# Recognition of a Bradyrhizobium stress responsive protein by an antibody Fv

The target is a stress responsive protein from Bradyrhizobium, or possibly one domain of it: MFLHVVMMQFNRDADAQFHQRVQHYCARIKSECDGVAGYDFQPNLASRSDGLDHAVIGAFADSAAHDRYQVSSAHQEMKAYMASFIERLVVCDSEIQTFS

The starting binder is an antibody Fv: VH: EVQLQQSGPELVQPGASVKISCKTSGYISSKQSIHWVKQSHGKSLEWIGGIKLKDLKTSYKQSFKDKATLTVDKSSSTAYMELNSLTSEDSAVYYCATTNLRYWGQGTLVTVSA VL: DILLTQSPAILSVSPGERVSFSCRASQSVSDKLHWFQQRINGSPRLLIEYAQFTASGIPSRFSGSGSGTDFTLTINSVESEDIADYYCQQGKSLPLTFGSGTKLEIK

A model of the two together, with the target as the first chain:
């Protein structure tokens, strides 16, 4: 399983409408991309978040599914929409064993 | 970028059949469908049916069940709609479109000679 | 089948005016109501999906609102390139259905 985690800090323009729009993109990605086991936009609940208050968390069947997601129209549109709201981000991409 | 390219215009005689192609480019997952839409000149849009790419299951508007047949050739990324037993009532522009009608082909004019 | 009733059939306005297009469904479609633009000799183009979300590349002057049975497409300040037919379409139930359209004309 390929895990894709993007932790982000947003500027003050990121309001409830921004969150709703991003959640709509997450639904599109789940419906339009093959090999997506999960794809969510959620608050970072950790106290040691370093100001990265939200995360996109994607779980893919393999790295090939992640590669197809990367070039998908849903992801490209989401990335273009979010770009002006992001002050910084950190990405963790890793291959993991299935949770048991 | 997703693009749909349809076959060119058709001039056909009554009683004949026509098969319209819709070639897709860009990434389109197996979770998506290809839909077909009819537009008679100067009139609104009418959904004909759709085909799911995963299992090739089809759905049709009742009035098109005996008129249209939807297929997909996955190896060429091409969807097809065949219209049979053509009459002047079938003269229209026909569109293909992806899931939620997000991306559309350019349309194919079918003219059934009187 | 879910009937979509669009009103008015024709809108004739001057550049810069605000216009609204109405779409009423015969039964609830929740938020599964979409708006399309079709210019002369063009294919339909997705403007608004799920009542309120603008599609990629659509100018910010376009917005959508409503849920259930009553839906509105709004152009905040009409431009000459907005001359087109506008259709609503429901995706709640098969068969998918379209409204009869509203033609936008510019004076």
């Amino acid at each position: 399983m390929f895990l894709h985690v993007v932790m982000m800090q947003f500027n003050r323009d990121a309001d409830a409408q921004f969150h709703q729009r991003v959640q709509h993109y997450c639904a599109r990605i789940k419906s339009e991309c093959d090999g997506v086991a999960g794809y969510d936009f959620q608050p970072n609940l950790a106290s040691r978040s370093d100001g990265l208050d939200h995360a996109v968390i994607g779980a893919f069947a393999d790295s090939a599914a992640h590669d197809r997601y990367q070039v998908s129209s849903a992801h490209q549109e989401m990335k273009a929409y979010m770009a002006s709201f992001i002050e910084r981000l950190v990405v963790c991409d890793s291959e993991i064993q299935t949770f048991s | 970028e997703v693009q749909l390219q349809q076959s060119g215009p058709e001039l056909v005689q009554p009683g004949a059949s026509v098969k319209i192609s819709c070639k897709t480019s860009g990434y389109i997952s197996s979770k998506q469908s290809i839909h077909w839409v009819k537009q008679s000149h100067g009139k609104s849009l009418e959904w004909i049916g759709g085909i799911k790419l995963k299992d090739l299951k089809t759905s049709y508007k009742q009035s098109f069940k005996d008129k249209a047949t939807l297929t997909v050739d996955k190896s060429s990324s091409t969807a097809y709609m065949e219209l049979n037993s053509l009459t002047s009532e079938d003269s229209a522009v026909y569109y293909c479109a992806t899931t939620n009608l997000r991306y559309w082909g350019q349309g194919t004019l079918v003219t059934v000679s009187a | 089948d879910i009937l979509l009733t669009q009103s008015p059939a024709i809108l004739s306005v001057s550049p810069g005016e605000r216009v609204s297009f109405s779409c009423r469904a015969s039964q609830s479609v929740s938020d599964k109501l979409h708006w399309f633009q079709q210019r002369i000799n063009g294919s339909p183009r997705l403007l608004i999906e799920y009542a309120q979300f603008t599609a990629s590349g659509i100018p910010s002057r376009f917005s959508g609102s409503g849920s259930g049975t009553d839906f509105t497409l709004t152009i905040n300040s009409v431009e000459s390139e907005d001359i087109a037919d506008y259709y609503c379409q429901q995706g709640k139930s098969l068969p998918l259905t379209f409204g009869s359209g509203t033609k936008l004309e510019i004076k």

Binder residues are marked HC (heavy chain) or LC (light chain) and numbered sequentially along each chain. All structures and binding effects are computed, and none has been tested by experiment.

The site spans helices and loops. In the starting model, CDR-H1 lies along target Lys30 to Asp34, where a helix runs into a loop. CDR-H3 meets target Arg28, Glu32, Ser73 and Glu77, while CDR-L2 and an adjoining framework residue cover the helical face bearing target Gln20, Arg21 and His24.

## 1. LC F53I

LC Phe53, in CDR-L2, rests against target Gln20, Arg21 and His24. Compared with the starting design, F53I is computed to be negative for binding. The mutant cannot be placed reliably, but a branched side chain may cover this helix less well than a flat ring. Phenylalanine stays.

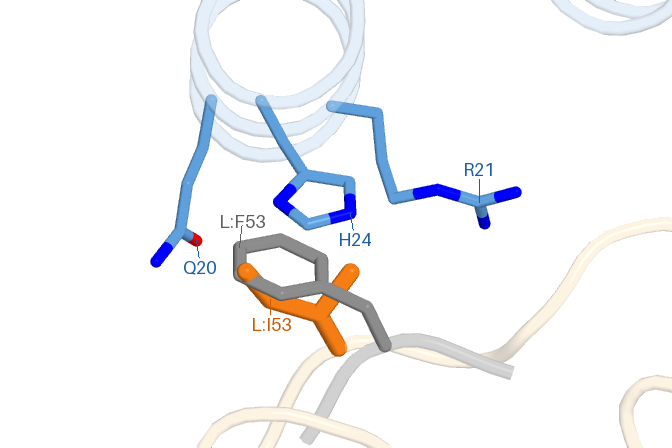
LC F53I beside target Gln20, Arg21 and His24, with the old side chain gray, the new one orange and target residues blue. Here and below, any dashes link polar atoms that lie close in one sampled model; the description keeps to bonds found in a majority of the models.

## 2. HC K31T

HC Lys31, in CDR-H1, hydrogen-bonds to the backbone of target Lys30 and Cys33 and lies against Ser31 and Cys33. The takeaway for K31T is that predicted binding deteriorates. The new contacts are uncertain, though threonine is probably too short to reach the backbone carbonyls at the helix end. Lysine is retained.

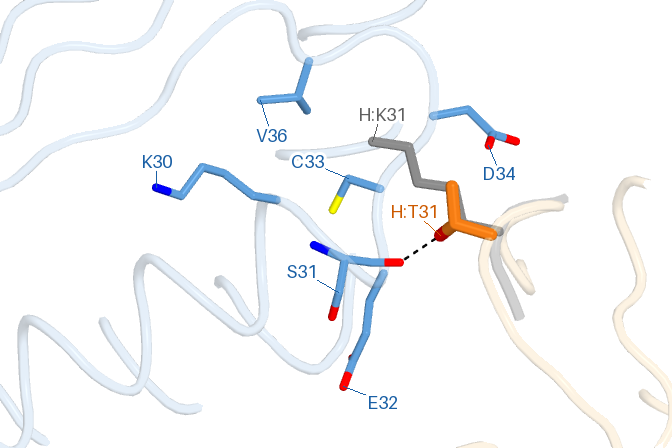
HC K31T with target Lys30 through Asp34.

## 3. HC S29G

HC Ser29, also in CDR-H1, hydrogen-bonds to the backbone of target Glu32 and touches Cys33 and Asp34. In the modeled complex, S29G is roughly affinity-neutral.

Glycine bonds to target Glu32 backbone to backbone, which may make the serine side chain dispensable. Nearby, HC Tyr27 loses its hydrogen bond to the target Asp34 side chain, and HC Lys31 its bond to the target Cys33 backbone. The substitution is not carried forward.

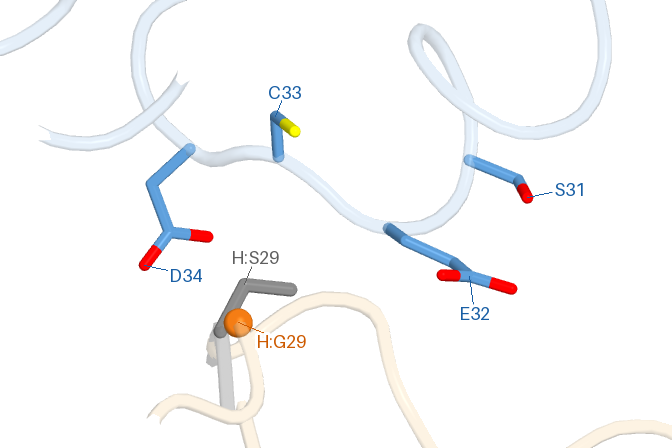
HC S29G with target Ser31 through Asp34.

## 4. HC S29I

The same serine, close against target Glu32 to Asp34, becomes isoleucine. S29I is predicted to compromise affinity, and serine stays. No dependable structure emerges, but the tolerance of glycine suggests that bulk is the difficulty.

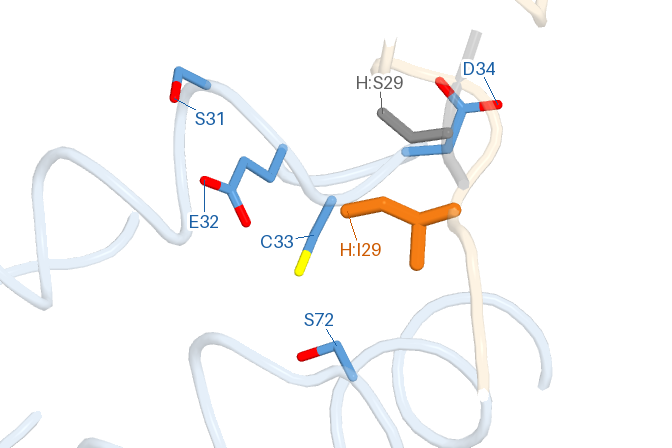
HC S29I with target Ser31 through Asp34 and Ser72.

## 5. HC K31I

Isoleucine replaces HC Lys31, the partner of the target backbone at Lys30 and Cys33. Relative to the working design, predicted binding deteriorates sharply. The bound arrangement is unresolved. Like threonine, isoleucine lacks lysine's reach and charge, and its lack of any polar group may explain the larger loss. Lysine remains.

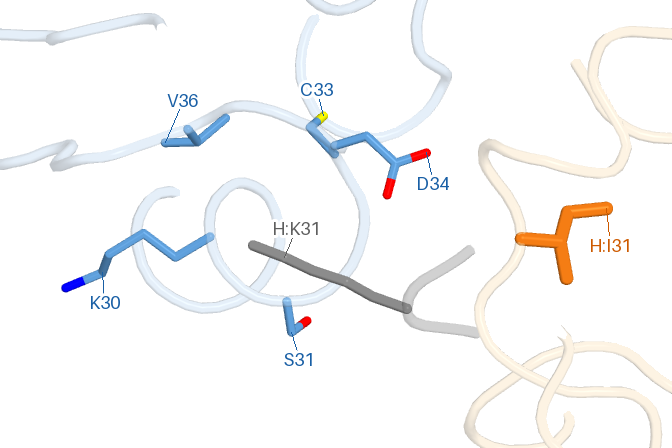
HC K31I, laid onto the earlier design's pose, with target Lys30, Ser31, Cys33 and Asp34.

## 6. LC E49N

LC Glu49, a framework residue bordering CDR-L2, touches target His24 and hydrogen-bonds to it. Against the working design, E49N is computed to be strongly negative for binding and is set aside. Its contacts cannot be assigned, but a shorter, neutral side chain plausibly makes a poorer partner for target His24 and nearby Arg28.

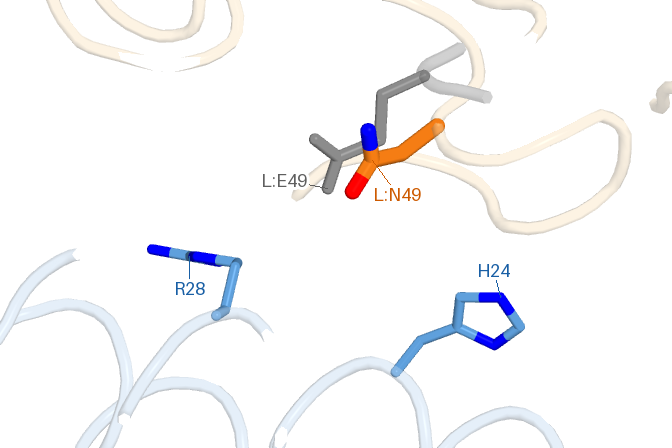
LC E49N with target His24 and Arg28.

## 7. LC F53L

Leucine replaces the LC Phe53 ring that covers target Gln20, Arg21 and His24. For F53L, the upshot is weaker predicted binding, so the ring stays. The geometry is uncertain, yet the similar result with isoleucine suggests that hydrophobicity alone is insufficient.

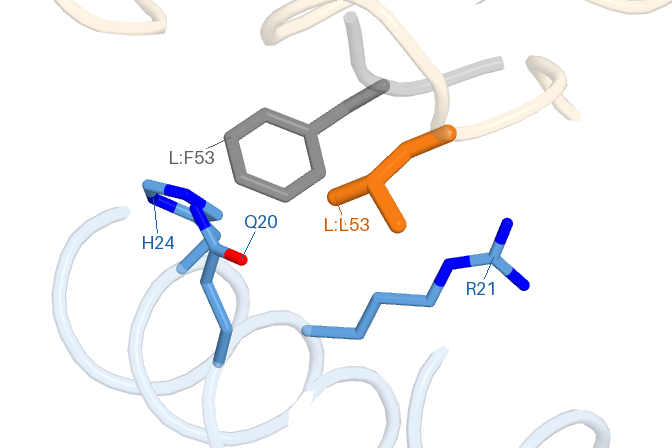
LC F53L with target Gln20, Arg21 and His24.

## 8. LC E49Q

LC Glu49, bonded to target His24, becomes glutamine. For the complex, E49Q is predicted to be a strongly affinity-reducing change. The model gives no trustworthy placement. Because glutamine preserves length and can still hydrogen-bond, the losses with both amides point to the negative charge as the likely requirement. Glutamate is kept.

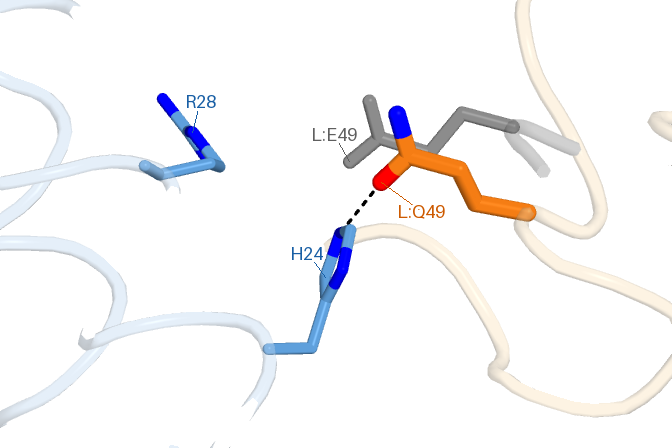
LC E49Q with target His24 and Arg28.

## 9. HC Y103F

HC Tyr103, in CDR-H3, hydrogen-bonds to target Ser73 and Glu77. Y103F is predicted to boost affinity and enters the working design.

Phenylalanine gives up those bonds and sits against target Ser73, while HC Tyr27 loses its bond to the target Asp34 side chain. These contacts do not explain the gain. One possibility is that stripping water from the hydroxyl costs more than its bonds repay.

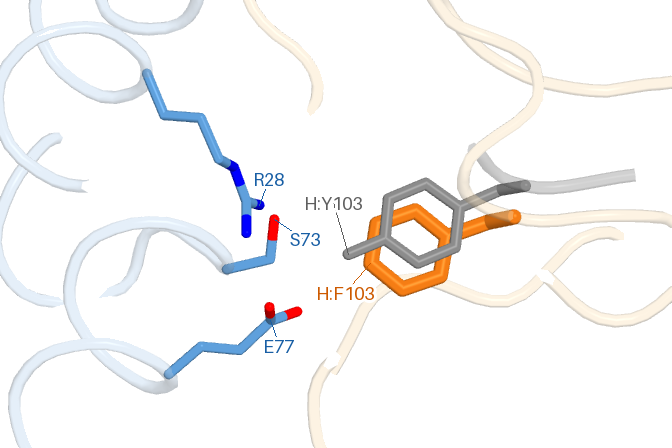
HC Y103F with target Arg28, Ser73 and Glu77.

## 10. LC S56H

LC Ser56, in CDR-L2, touches target Glu77. Relative to the working design, computed binding improves with S56H, which is carried forward alongside HC Y103F. Histidine touches the same glutamate. Its ring may offer more surface or some electrostatic attraction, although no new hydrogen bond or salt bridge appears.

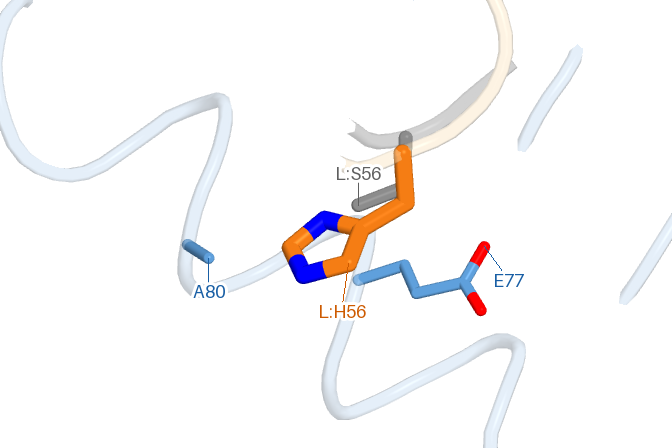
LC S56H with target Glu77 and Ala80.

## 11. LC F53I

In the updated working design, isoleucine again replaces LC Phe53 over target Gln20, Arg21 and His24. The computed effect is negative for binding, and phenylalanine stays. Isoleucine here contacts only target His24, supporting the inference that the ring's breadth is needed to span neighboring helical turns.

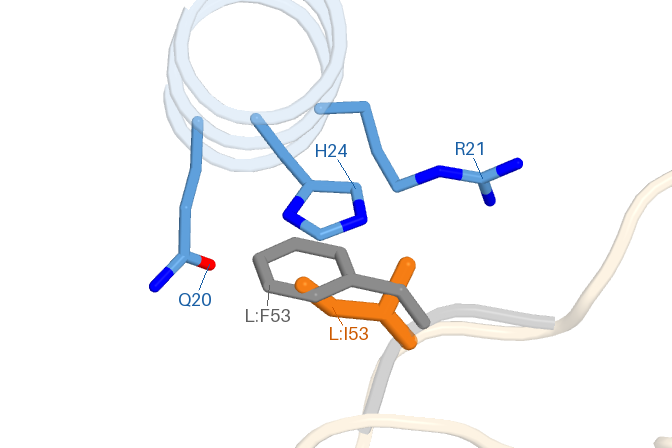
LC F53I with target Gln20, Arg21 and His24.

## 12. LC E49N

Asparagine again replaces LC Glu49, the partner of target His24, now in the HC Y103F + LC S56H background. The takeaway is that predicted binding deteriorates greatly. The complex is poorly defined, but the gains elsewhere apparently cannot compensate for the carboxylate, which is retained.

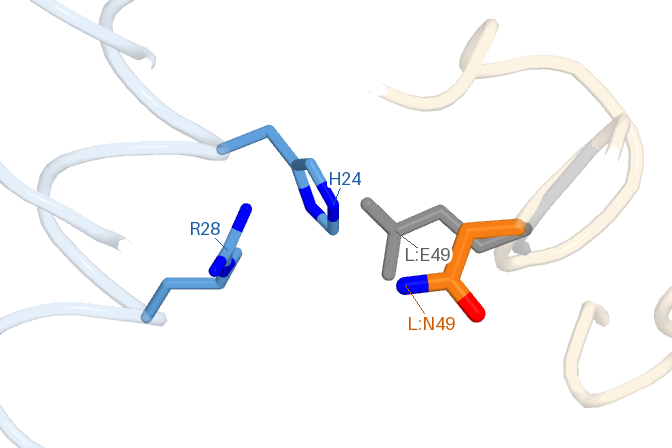
LC E49N, laid onto the earlier design's pose, with target His24 and Arg28.

## 13. LC F53H

Histidine takes the place of LC Phe53 against target Gln20, Arg21 and His24. F53H is modeled as a strongly affinity-reducing change and is dropped. No reliable contacts can be read. Histidine is flat and aromatic but smaller and more polar, so ring shape alone seems insufficient too.

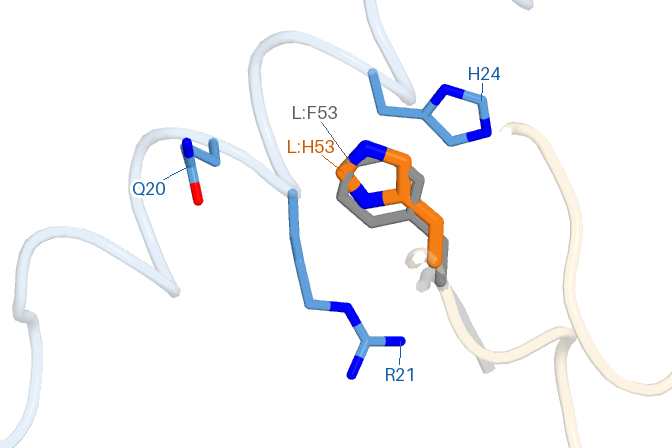
LC F53H with target Gln20, Arg21 and His24.

## 14. HC Q32D

HC Gln32, in CDR-H1, only grazes target Glu32. Q32D is predicted to compromise affinity severely, and glutamine stays.

Aspartate makes no persistent target contact. HC Tyr27 loses its contact with target Cys33 and its bond to the Asp34 backbone, although HC Lys31 gains contact with target Asp34 and LC Glu49 forms a salt bridge with target Arg28. Repulsion between the new carboxylate and target Glu32 may shift the loop.

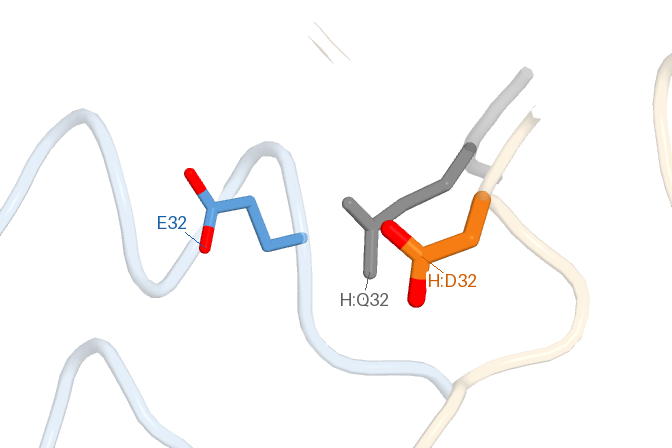
HC Q32D with target Glu32.

## 15. LC F53N

LC Phe53, lying across target Gln20, Arg21 and His24, becomes asparagine. Relative to the working design, expected binding falls steeply, so phenylalanine remains. The mutant's placement is uncertain. Both polar replacements fare worse than the aliphatic ones, suggesting that nonpolar surface matters most and ring breadth adds to it.

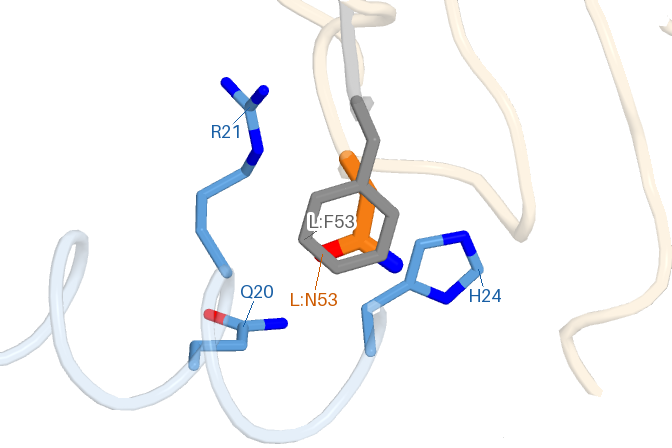
LC F53N with target Gln20, Arg21 and His24.

## 16. HC L56D

HC Leu56, in CDR-H2, has no lasting contact with the target. Compared with the working design, L56D is computed to be essentially flat for binding and is not adopted. Aspartate also stays clear of the target, which probably explains why so large a chemical change matters so little.

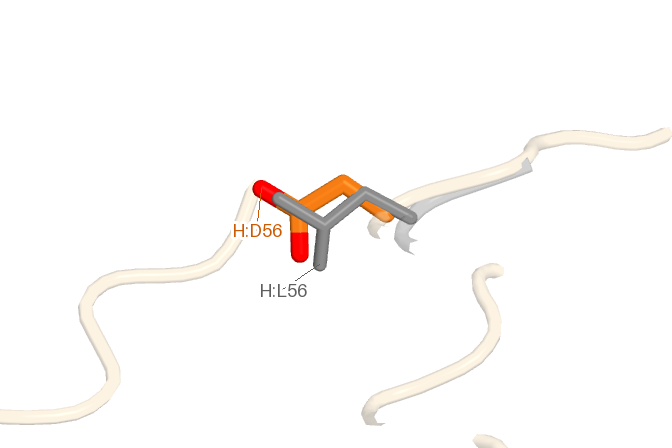
HC L56D, with no target residue close enough to be drawn.

## 17. HC R102Q

HC Arg102, in CDR-H3, forms a salt bridge with target Glu32 and lies against target Arg28 despite their like charges. The upshot for R102Q is much weaker predicted binding. No convincing bound structure results, but losing the salt bridge and packing probably outweighs any relief from repulsion. Arginine is kept.

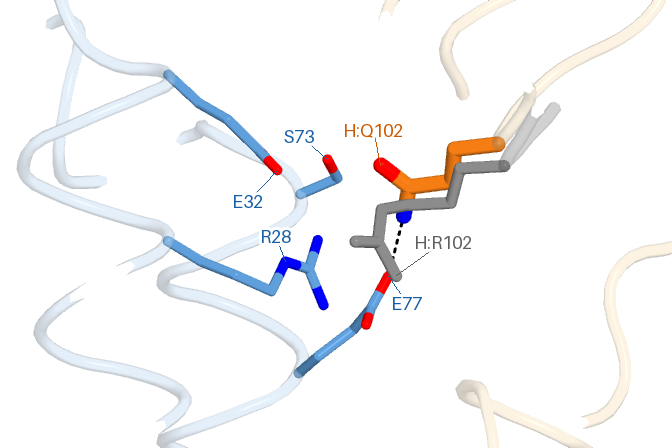
HC R102Q with target Arg28, Glu32, Ser73 and Glu77.

## 18. HC T99I

HC Thr99, in CDR-H3, makes no consistent target contact. In the modeled complex, T99I is an affinity-enhancing change, and it joins the working design.

Isoleucine reaches target Glu32, plausibly against the nonpolar stem of its side chain. CDR-H1 adjusts as well: HC Tyr27 and Ser29 gain hydrogen bonds to target Asp34, and HC Ser29 trades its bond to the target Glu32 backbone for packing against that residue. The benefit may come from the direct contact, the adjustment or both.

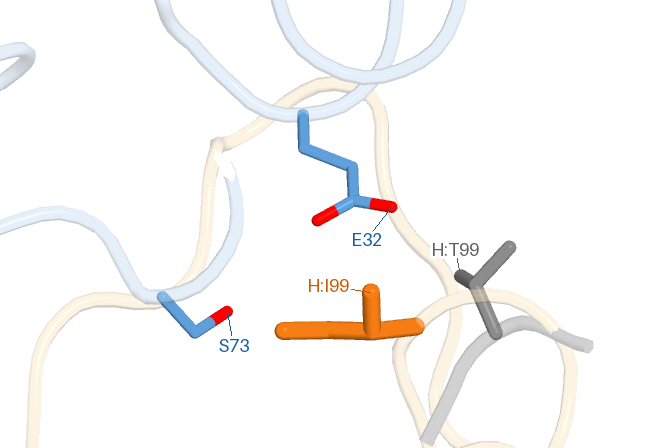
HC T99I with target Glu32 and Ser73.

## What the target wants from a binder

The best design carries HC T99I + HC Y103F + LC S56H: VH: EVQLQQSGPELVQPGASVKISCKTSGYISSKQSIHWVKQSHGKSLEWIGGIKLKDLKTSYKQSFKDKATLTVDKSSSTAYMELNSLTSEDSAVYYCATINLRFWGQGTLVTVSA VL: DILLTQSPAILSVSPGERVSFSCRASQSVSDKLHWFQQRINGSPRLLIEYAQFTAHGIPSRFSGSGSGTDFTLTINSVESEDIADYYCQQGKSLPLTFGSGTKLEIK

It is predicted to bind far better than the starting design, with moderate confidence in the modeled interface.

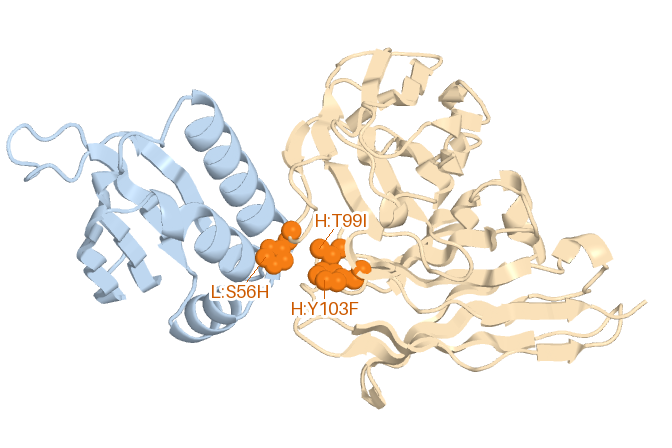
The final complex, with the target pale blue, the binder pale orange and the side chains changed by HC T99I + HC Y103F + LC S56H as orange spheres.

On the target helix around His24, the predictions favor a broad nonpolar ring at LC 53 and glutamate at LC 49, which in the final model engages both target His24 and Arg28. Along target Lys30 to Asp34, they favor a small residue at HC 29, lysine at HC 31 to reach the backbone, and arginine at HC 102 to pair with target Glu32. HC Tyr27, HC Ser30, LC Tyr50 and LC Thr54 also make contacts, but their preferences are untested.

The predicted gains come from isoleucine at HC 99 against target Glu32, phenylalanine at HC 103 against target Ser73, and histidine at LC 56 against target Glu77. The predictions disfavor removing the charge at LC 49, HC 31 or HC 102, adding branched bulk at HC 29, and replacing the LC 53 ring with an aliphatic or, especially, a polar side chain. They also argue against aspartate at HC 32, where even a lightly engaged position appears sensitive to the charge of target Glu32.